# Mutating an antibody Fv against an Oscillatoriales epimerase/dehydratase

The target is an NAD-dependent epimerase/dehydratase family protein from Oscillatoriales.

Target sequence, possibly a single domain: MKAFVTGANGFTGSNLVKAIQQQGYLVKGLVRKSSNLSRLANCDLELVYADLTNRQVLQEGMADVDTVDLLQK

Starting heavy and light chains, each numbered sequentially: VH: QVQLKQSGAELMKPGASVKISCKATGYSFTFYDMEWVKQRPGHGLEWIGEIFPGDGDTNYNEKFKGKATLTADTSSNTAYMQLSSLTSEDSAVYYCARALQLLTRGKILSLLMFWGQGTSVTVSS VL: DIQLTQSPASLSASVGETVTITCRASGNIGNYLAWYQQKQGKSPQLLVYNANNRLDGVPSRFSGSGSGTQYSLKINSLQPEDFGNYYCQHSSPDTNTFGGGTKLELK

Structure prediction before any mutation:
């Protein structure tokens, strides 16, 4: 199973990534190129670099996932 | 699915410049770094550099600074590499490759997941 | 910067044999090592990442191992499609480094 998490580098997003991984899900995390990733130091995930407001990014980021979590930044 | 189609073979004279294209389809061009790799017979693979098409940011191997210039055109989903001041040492097969960016144990790995078919550049002596 | 030294540079083997290719790093790379296969006339393909994580779809006869500065790719029971070139790779935030390659030839 694969989950898509927006704002994965934030406080809420990083804790969500950890919880999802504990359930055995593969995680694809949406971050900006400039994002601080320190909250994800103990996580394993595929990174996608994009701005949350890009509709094409959201459509393509969700193409192969089972669960989508959209977090505002 | 993900495909990288490179421009055709080039036969060049010393001192010239050449521009190689890499057309991306099957994924969002601005989401992932594009890597460039040189392969000469007997020399294995050499990393040239990378470009992030989302903002145009580049990162070069020091050996290729001044030799290679990486650009991207987001309207055509095409990455480019220009090689300047060609010599016989520039004769090689050049690959573009789309990175998979993996965060693991606190570091980001660039894994070259999808490769173009290669572009042969031959510089006559 | 990290340098990667592969050995042997070339290796001849028969179908059904087991071979091991090594990659030595000039400093500790913390298992941030990948292996690629390049068949004759084809582009390279990722096989293994994080030293021992086999990419989905890669046959189980391929296994990666190692730590620190010493890494290996083992191919059990060689098949005809396994002959070609093999490269190790280490990536860091600012650079990528490849080993010099190992050519695996049919004896």
């Amino acid at each position: 199973m694969k989950a898509f998490v927006t704002g994965a580098n934030g406080f809420t997003g990083s804790n969500l990534v950890k919880a999802i991984q504990q359930q055995g899900y593969l995680v694809k995390g949406l971050v900006r190129k400039s994002s601080n990733l320190s909250r994800l130091a103990n996580c394993d995930l595929e990174l996608v670099y994009a701005d949350l407001t890009n509709r094409q990014v959201l459509q393509e980021g969700m193409a192969d996932v089972d669960t989508v979590d959209l977090l505002q930044k | 699915q993900v495909q990288l189609k490179q421009s055709g073979a080039e036969l060049m004279k010393p001192g010239a410049s050449v521009k190689i294209s890499c057309k991306a389809t099957g994924y969002s061009f601005t989401f992932y770094d594009m890597e460039w790799v040189k392969q000469r017979p007997g020399h294995g693979l050499e990393w040239i550099g990378e470009i992030f098409p989302g903002d145009g940011d580049t990162n070069y191997n020091e050996k290729f600074k001044g030799k290679a210039t990486l650009t991207a055109d987001t309207s055509s989903n095409t990455a480019y590499m220009q090689l300047s001041s060609l010599t016989s040492e520039d004769s090689a097969v050049y690959y573009c490759a789309r990175a998979l960016q993996l965060l693991t144990r606190g570091k980001i790995l660039s894994l070259l997941m999808f490769w173009g078919q290669g572009t042969s550049v031959t510089v006559s002596s | 910067d990290i340098q990667l030294t592969q050995s042997p540079a070339s290796l001849s083997a028969s179908v059904g044999e087991t071979v091991t290719i090594t990659c030595r790093a000039s400093g500790n790379i913390g298992n941030y090592l990948a292996w690629y296969q390049q068949k004759q006339g084809k582009s390279p393909q990722l096989l293994v990442y994080n030293a021992n994580n086999r990419l989905d779809g890669v046959p189980s006869r391929f296994s990666g191992s190692g730590s620190g500065t010493q890494y290996s790719l083992k191919i059990n029971s060689l098949q005809p499609e396994d002959f070609g070139n093999y490269y190790c790779q280490h990536s860091s935030p600012d650079t990528n480094t490849f080993g010099g390659g190992t050519k695996l030839e049919l004896k």

All structures and binding effects here are computed, not observed.

## 1. Heavy Phe31 to Thr

If we swap in heavy Phe31 to Thr, does the binder hold the target any differently? Not really; predicted binding is about the same. In CDR-H1, Phe31 packs against target Val48, Ala50, Val57 and Glu60. The smaller Thr keeps only the valines, while heavy Tyr32 gains a hydrogen bond to target Glu46, perhaps compensating. The starting design remains the parent.

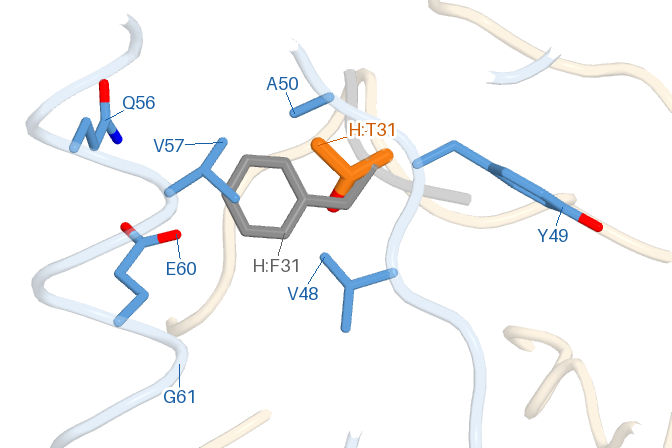
Heavy Phe31 to Thr near target Val48, Val57 and Glu60, with the old side chain gray, the new one orange and target residues blue. Throughout, dashed lines are the polar contacts of just the one model drawn; the discussion ignores those that don't recur across predictions.

## 2. Heavy Leu102 to Met

Is binding diminished by heavy Leu102 to Met? No, it is predicted to be essentially undiminished. Leu102, in CDR-H3, rests against target Leu45. Met is similarly hydrophobic, but the variant cannot be placed reliably, so its contacts are unknown. Leu stays.

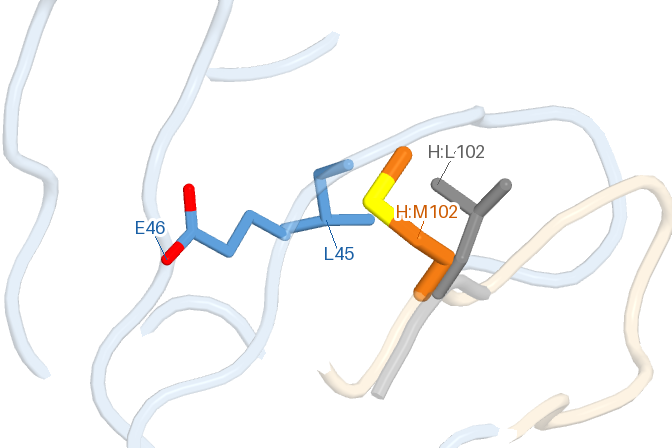
Heavy Leu102 to Met beside target Leu45 and Glu46.

## 3. Light Tyr32 to Gly

Is binding worse or better with light Tyr32 to Gly? Worse, in the prediction. This CDR-L1 tyrosine makes no consistent target contact, and the variant's binding geometry is uncertain, so contacts do not explain the loss. The ring may support neighboring loops. The parent stands.

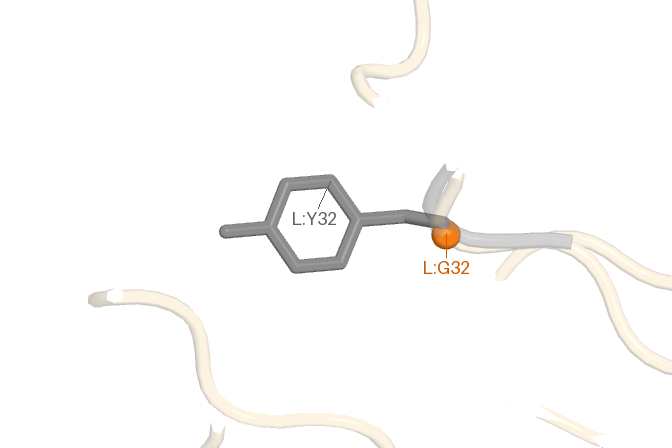
Light Tyr32 to Gly, with no target residue close enough to draw.

## 4. Heavy Leu100 to Arg

Does heavy Leu100 to Arg change the binder's grip? Yes, it is predicted to hold on better. Leu100, in CDR-H3, lies against target Glu46 without answering its charge. Arg keeps that packing and adds a salt bridge, which plausibly outweighs approaching the positive target Lys2. Heavy Tyr32 also gains packing and a hydrogen bond with target Glu60. This variant becomes the parent.

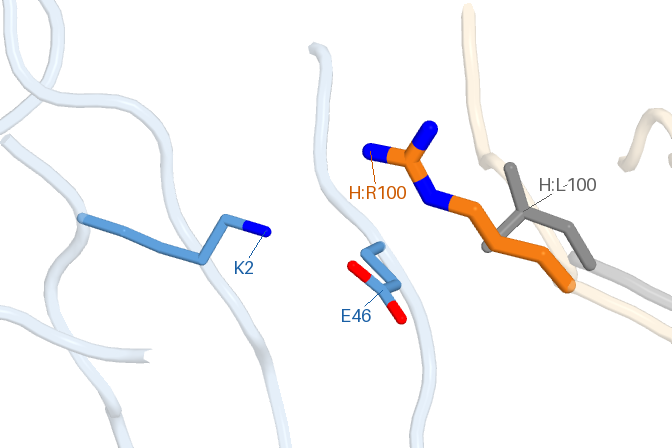
Heavy Leu100 to Arg near target Glu46 and Lys2.

## 5. Heavy Asp33 to Ser and Ile108 to Leu

Do heavy Asp33 to Ser and Ile108 to Leu diminish binding? No, computed binding holds roughly level. Ser gives up the salt bridge from CDR-H1 to target Lys33, and Leu108, in CDR-H3, keeps target Leu47 but loses Leu37. Among other shifts, heavy Phe31 gains a backbone hydrogen bond to target Tyr49, and heavy Tyr32 moves from target Glu60 to Glu46. Gains and losses may cancel. Neither mutation is kept.

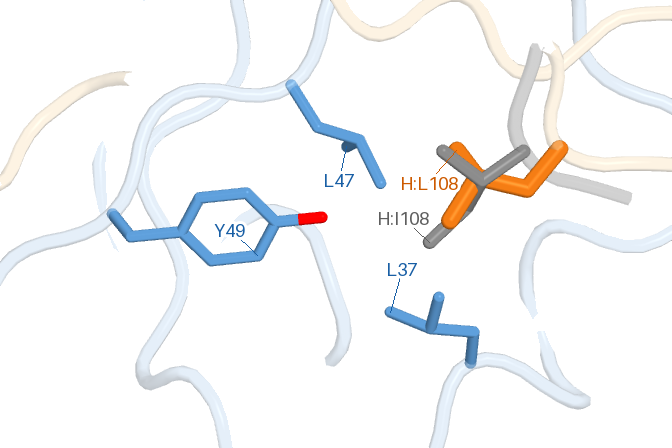
Heavy Ile108 to Leu near target Leu37 and Leu47.

## 6. Heavy Ser28 to His

Is binding worse or better with heavy Ser28 to His? Neither; the prediction hardly moves. Ser28, in CDR-H1, packs on target Glu60 and hydrogen-bonds to it through the backbone. His packs on both Glu60 and Gln56 and bonds to the Gln56 backbone instead, apparently an even trade. The parent keeps Ser.

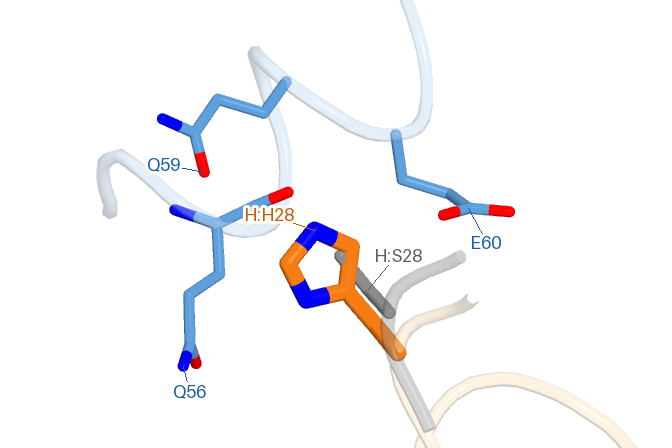
Heavy Ser28 to His near target Gln56 and Glu60.

## 7. Heavy Ser28 to Thr, Phe31 to Pro, Phe52 to Asp and Gly106 to Ser

If we combine heavy Ser28 to Thr, Phe31 to Pro, Phe52 to Asp and Gly106 to Ser, does the hold change? Yes, it is predicted to weaken greatly, and no dependable complex emerges. In the parent, Ser28 and Phe31 meet the target helix around Glu60. Phe52, in CDR-H2, packs on target Lys33 and Tyr49, and Gly106, in CDR-H3, shares a backbone hydrogen bond with target Ala41. Pro could distort CDR-H1 and Asp removes an aromatic surface, but no single mutation can be blamed. All are dropped.

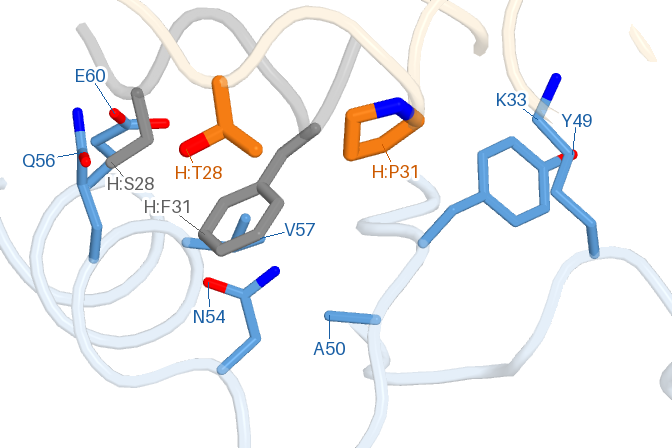
Heavy Phe31 to Pro and Ser28 to Thr near target Tyr49, Val57 and Glu60.

## 8. Heavy Tyr27 to Thr, Ser28 to Ala, Phe31 to Ile and Ala99 to Asn

Is binding diminished by heavy Tyr27 to Thr, Ser28 to Ala, Phe31 to Ile and Ala99 to Asn? No; it is predicted to be enhanced. Tyr27 only grazes target Glu60, and neither Thr27 nor position 99 makes a lasting contact. Ala28 keeps its packing on Glu60 but loses the hydrogen bond. Ile31 retains target Val48, Val57 and Glu60, lets go of Ala50 and Gln56, and pairs backbones with Tyr49.

Target Glu60 now takes hydrogen bonds from the backbone of heavy residues 29 to 31 and from the Thr30 side chain. Backbone NH groups suit a carboxylate, and this arrangement may outweigh losing the heavy Tyr32 contacts with Glu60 and the heavy Asp33 salt bridge. The mutations share the credit and all enter the parent.

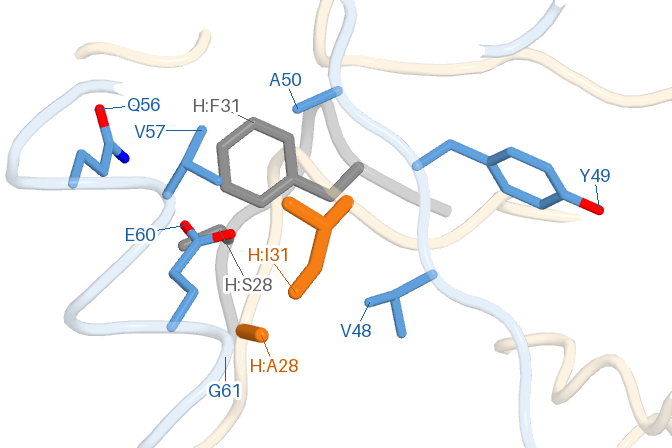
Heavy Phe31 to Ile and Ser28 to Ala near target Val48, Tyr49, Val57 and Glu60.

## 9. Heavy Thr104 to Val

Is binding worse or better with heavy Thr104 to Val? Neither, as modelled. Thr104, in CDR-H3, hydrogen-bonds to target Asp44, whereas Val lacks the hydroxyl and just brushes it. The heavy Arg105 backbone bonds to Asp44 instead, and heavy Thr30 and Asn77 reach target Gln56, possibly covering the loss. Thr stays.

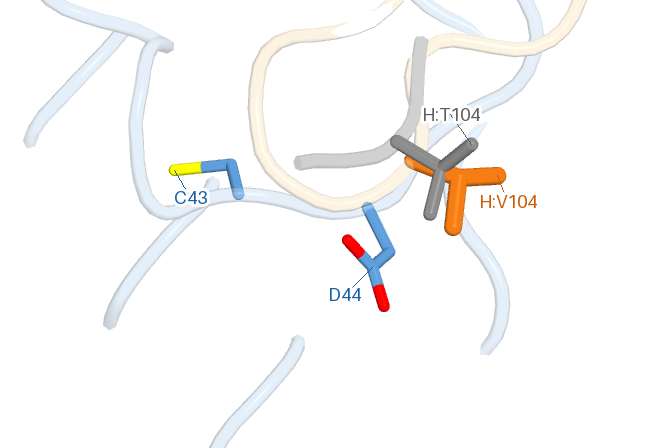
Heavy Thr104 to Val beside target Cys43 and Asp44.

## 10. Heavy Phe29 to Ala and Leu102 to Val

With heavy Phe29 to Ala and Leu102 to Val, does the binder hold on differently? Yes, it loses much of its predicted hold and has no reliable placement. In the parent, the Phe29 backbone bonds to target Glu60, and Leu102 packs on target Glu46. Shrinking either side chain could unsettle its loop, but this pair cannot tell us which matters. Both are discarded.

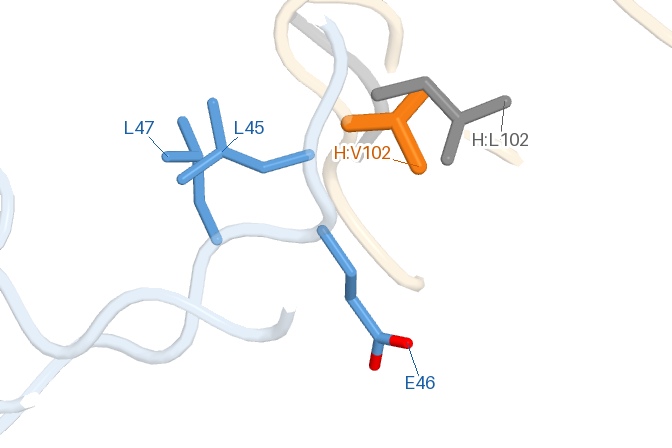
Heavy Leu102 to Val near target Leu45, Glu46 and Leu47.

## 11. Heavy Ala28 to Gly, Asp55 to Leu, Arg100 to Tyr and Leu102 to Phe

Do heavy Ala28 to Gly, Asp55 to Leu, Arg100 to Tyr and Leu102 to Phe diminish binding? Yes, sharply, by prediction, and the variant's contacts are unresolved. Gly removes the methyl group at a position that packs on target Glu60. Leu55, in CDR-H2, removes a negative charge near target Asp51, which might be expected to help. But Tyr100 cannot form Arg's salt bridge to target Glu46, and rings at both 100 and 102 may crowd that spot. The causes are inseparable, and the parent stands.

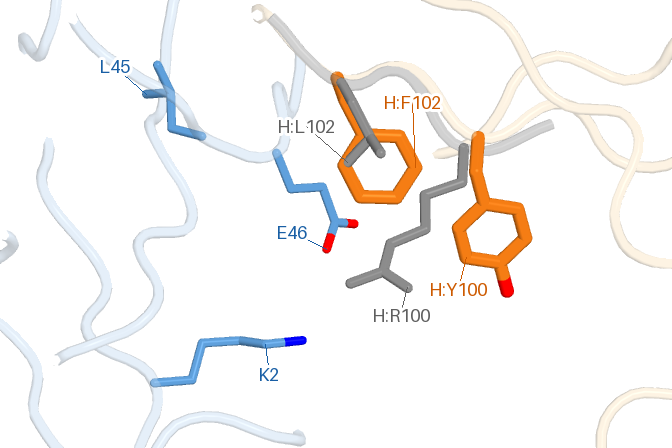
Heavy Leu102 to Phe and Arg100 to Tyr near target Lys2, Leu45 and Glu46.

## 12. Heavy Asp57 to Glu and Leu103 to Trp

Is binding worse or better with heavy Asp57 to Glu and Leu103 to Trp? Better, computationally. Leu103, in CDR-H3, packs on target Leu40, Leu45 and Leu47 and pairs backbones with Leu45. Trp keeps all this, reaches Leu37 and hydrogen-bonds to the Leu40 backbone. Its broad ring and polar NH seem well suited to this leucine patch, though Trp is not tested alone.

In CDR-H2, Glu57 loses Asp57's salt bridge to target Lys33, while heavy Asp33 regains its own. Heavy Gly106 loses its bond to target Ala41. Both mutations are carried forward.

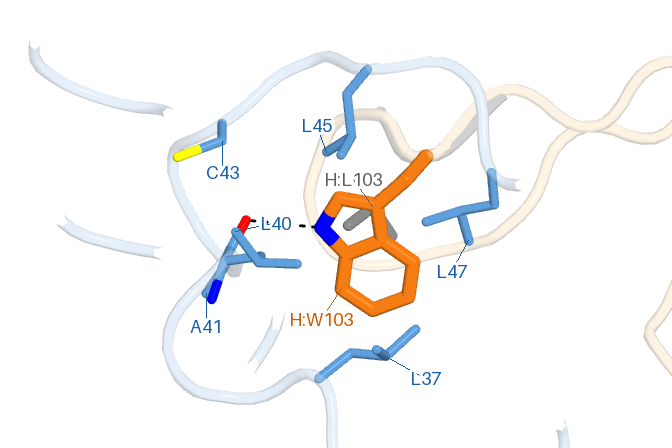
Heavy Leu103 to Trp among target Leu37, Leu40, Leu45 and Leu47.

## 13. Heavy Phe29 to Lys

Does heavy Phe29 to Lys alter the hold? Yes, predicted binding falls steeply, and the complex becomes uncertain. A positive charge near target Glu60 sounds attractive, but Phe29 bonds to Glu60 through its backbone. The ring probably anchors CDR-H1 from within, which would also fit the loss in the variant containing Ala29. Phe stays.

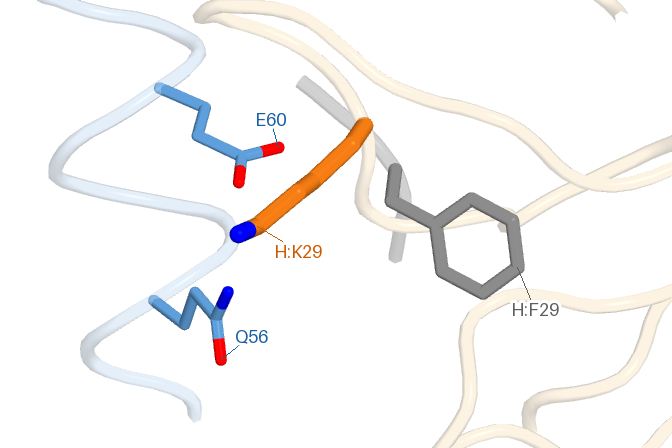
Heavy Phe29 to Lys near target Gln56 and Glu60.

## 14. Heavy Asp33 to Tyr, Gln101 to Lys, Leu111 to Asp and light Ser92 to Glu

Is binding diminished by heavy Asp33 to Tyr, Gln101 to Lys and Leu111 to Asp, together with light Ser92 to Glu? No; the computation has it enhanced. Tyr33 trades a salt bridge with target Lys33 for packing on target Tyr49, and heavy Asp55 and Glu57 take over Lys33. Lys101 keeps Gln's backbone bond to target Leu47 but loses its packing and hydrogen bond with Tyr49. Heavy 111 and light 92 make no consistent contact before or after.

Heavy Arg100 loses its salt bridge, so that bond appears dispensable here. Aromatic packing with Lys33 still paired may explain the gain, though no mutation is isolated. This variant becomes the parent.

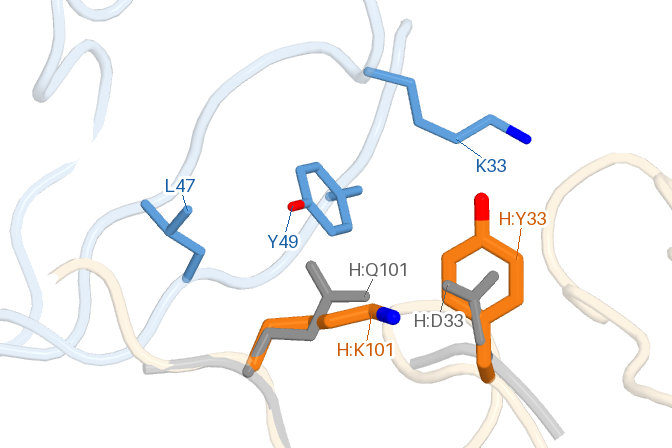
Heavy Gln101 to Lys and Asp33 to Tyr near target Lys33, Leu47 and Tyr49.

## 15. Heavy Lys101 to Gly and Trp103 to Leu

Is binding worse or better with heavy Lys101 to Gly and Trp103 to Leu? Far worse, by prediction, with no trustworthy bound structure. Leu gives up Trp's reach across the target's leucine patch, yet it served in earlier parents. Gly may additionally loosen the backbone that pairs with target Leu47. Neither effect is isolated, and neither mutation is kept.

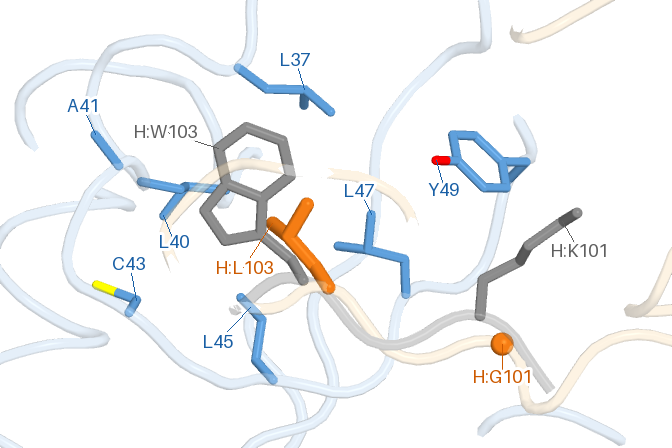
Heavy Trp103 to Leu and Lys101 to Gly near target Leu37, Leu40, Leu45 and Leu47.

## What this target wants

Variant 14 is the best overall. It is predicted to bind far better than the starting design, with moderate confidence in its interface.

Final sequences: VH: QVQLKQSGAELMKPGASVKISCKATGTAFTIYYMEWVKQRPGHGLEWIGEIFPGDGETNYNEKFKGKATLTADTSSNTAYMQLSSLTSEDSAVYYCARNRKLWTRGKILSDLMFWGQGTSVTVSS VL: DIQLTQSPASLSASVGETVTITCRASGNIGNYLAWYQQKQGKSPQLLVYNANNRLDGVPSRFSGSGSGTQYSLKINSLQPEDFGNYYCQHSEPDTNTFGGGTKLELK

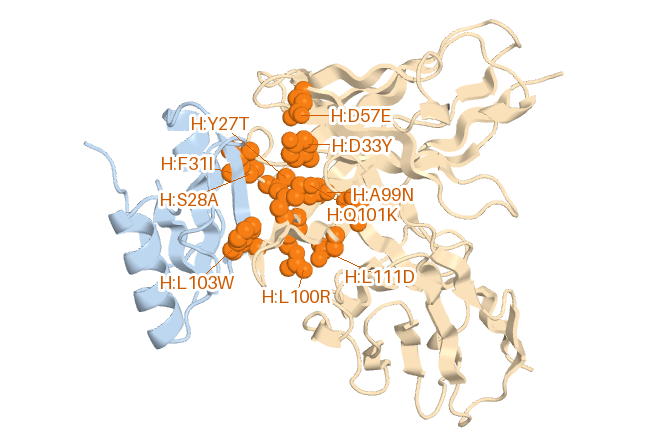
The final complex, with the target pale blue, the binder pale orange and side chains that differ from the start as orange spheres.

The predictions favor an interface carried by the heavy chain, with backbone hydrogen bonds from heavy 31, 101 and 103 to the target strand at Tyr49, Leu47 and Leu45. Around it they favor hydrophobic side chains: Trp103 and Ile108 on the target's leucines, Ile31 against Val48 and Val57, and aromatics at heavy 33 and 52 on Tyr49.

For the target's charges, they favor the CDR-H1 backbone and Thr30 around Glu60, acidic residues at heavy 55 and 57 for Lys33, and heavy Arg100 beside Glu46. Heavy 28 and 104 tolerate some variation.

They disfavor replacing heavy Phe29 with Lys or light Tyr32 with Gly, although neither ring packs on the target. More tentatively, because these come only in combinations, they warn against heavy Ala29, Pro31, Asp52, Tyr100, Gly101, and Val or Phe at 102.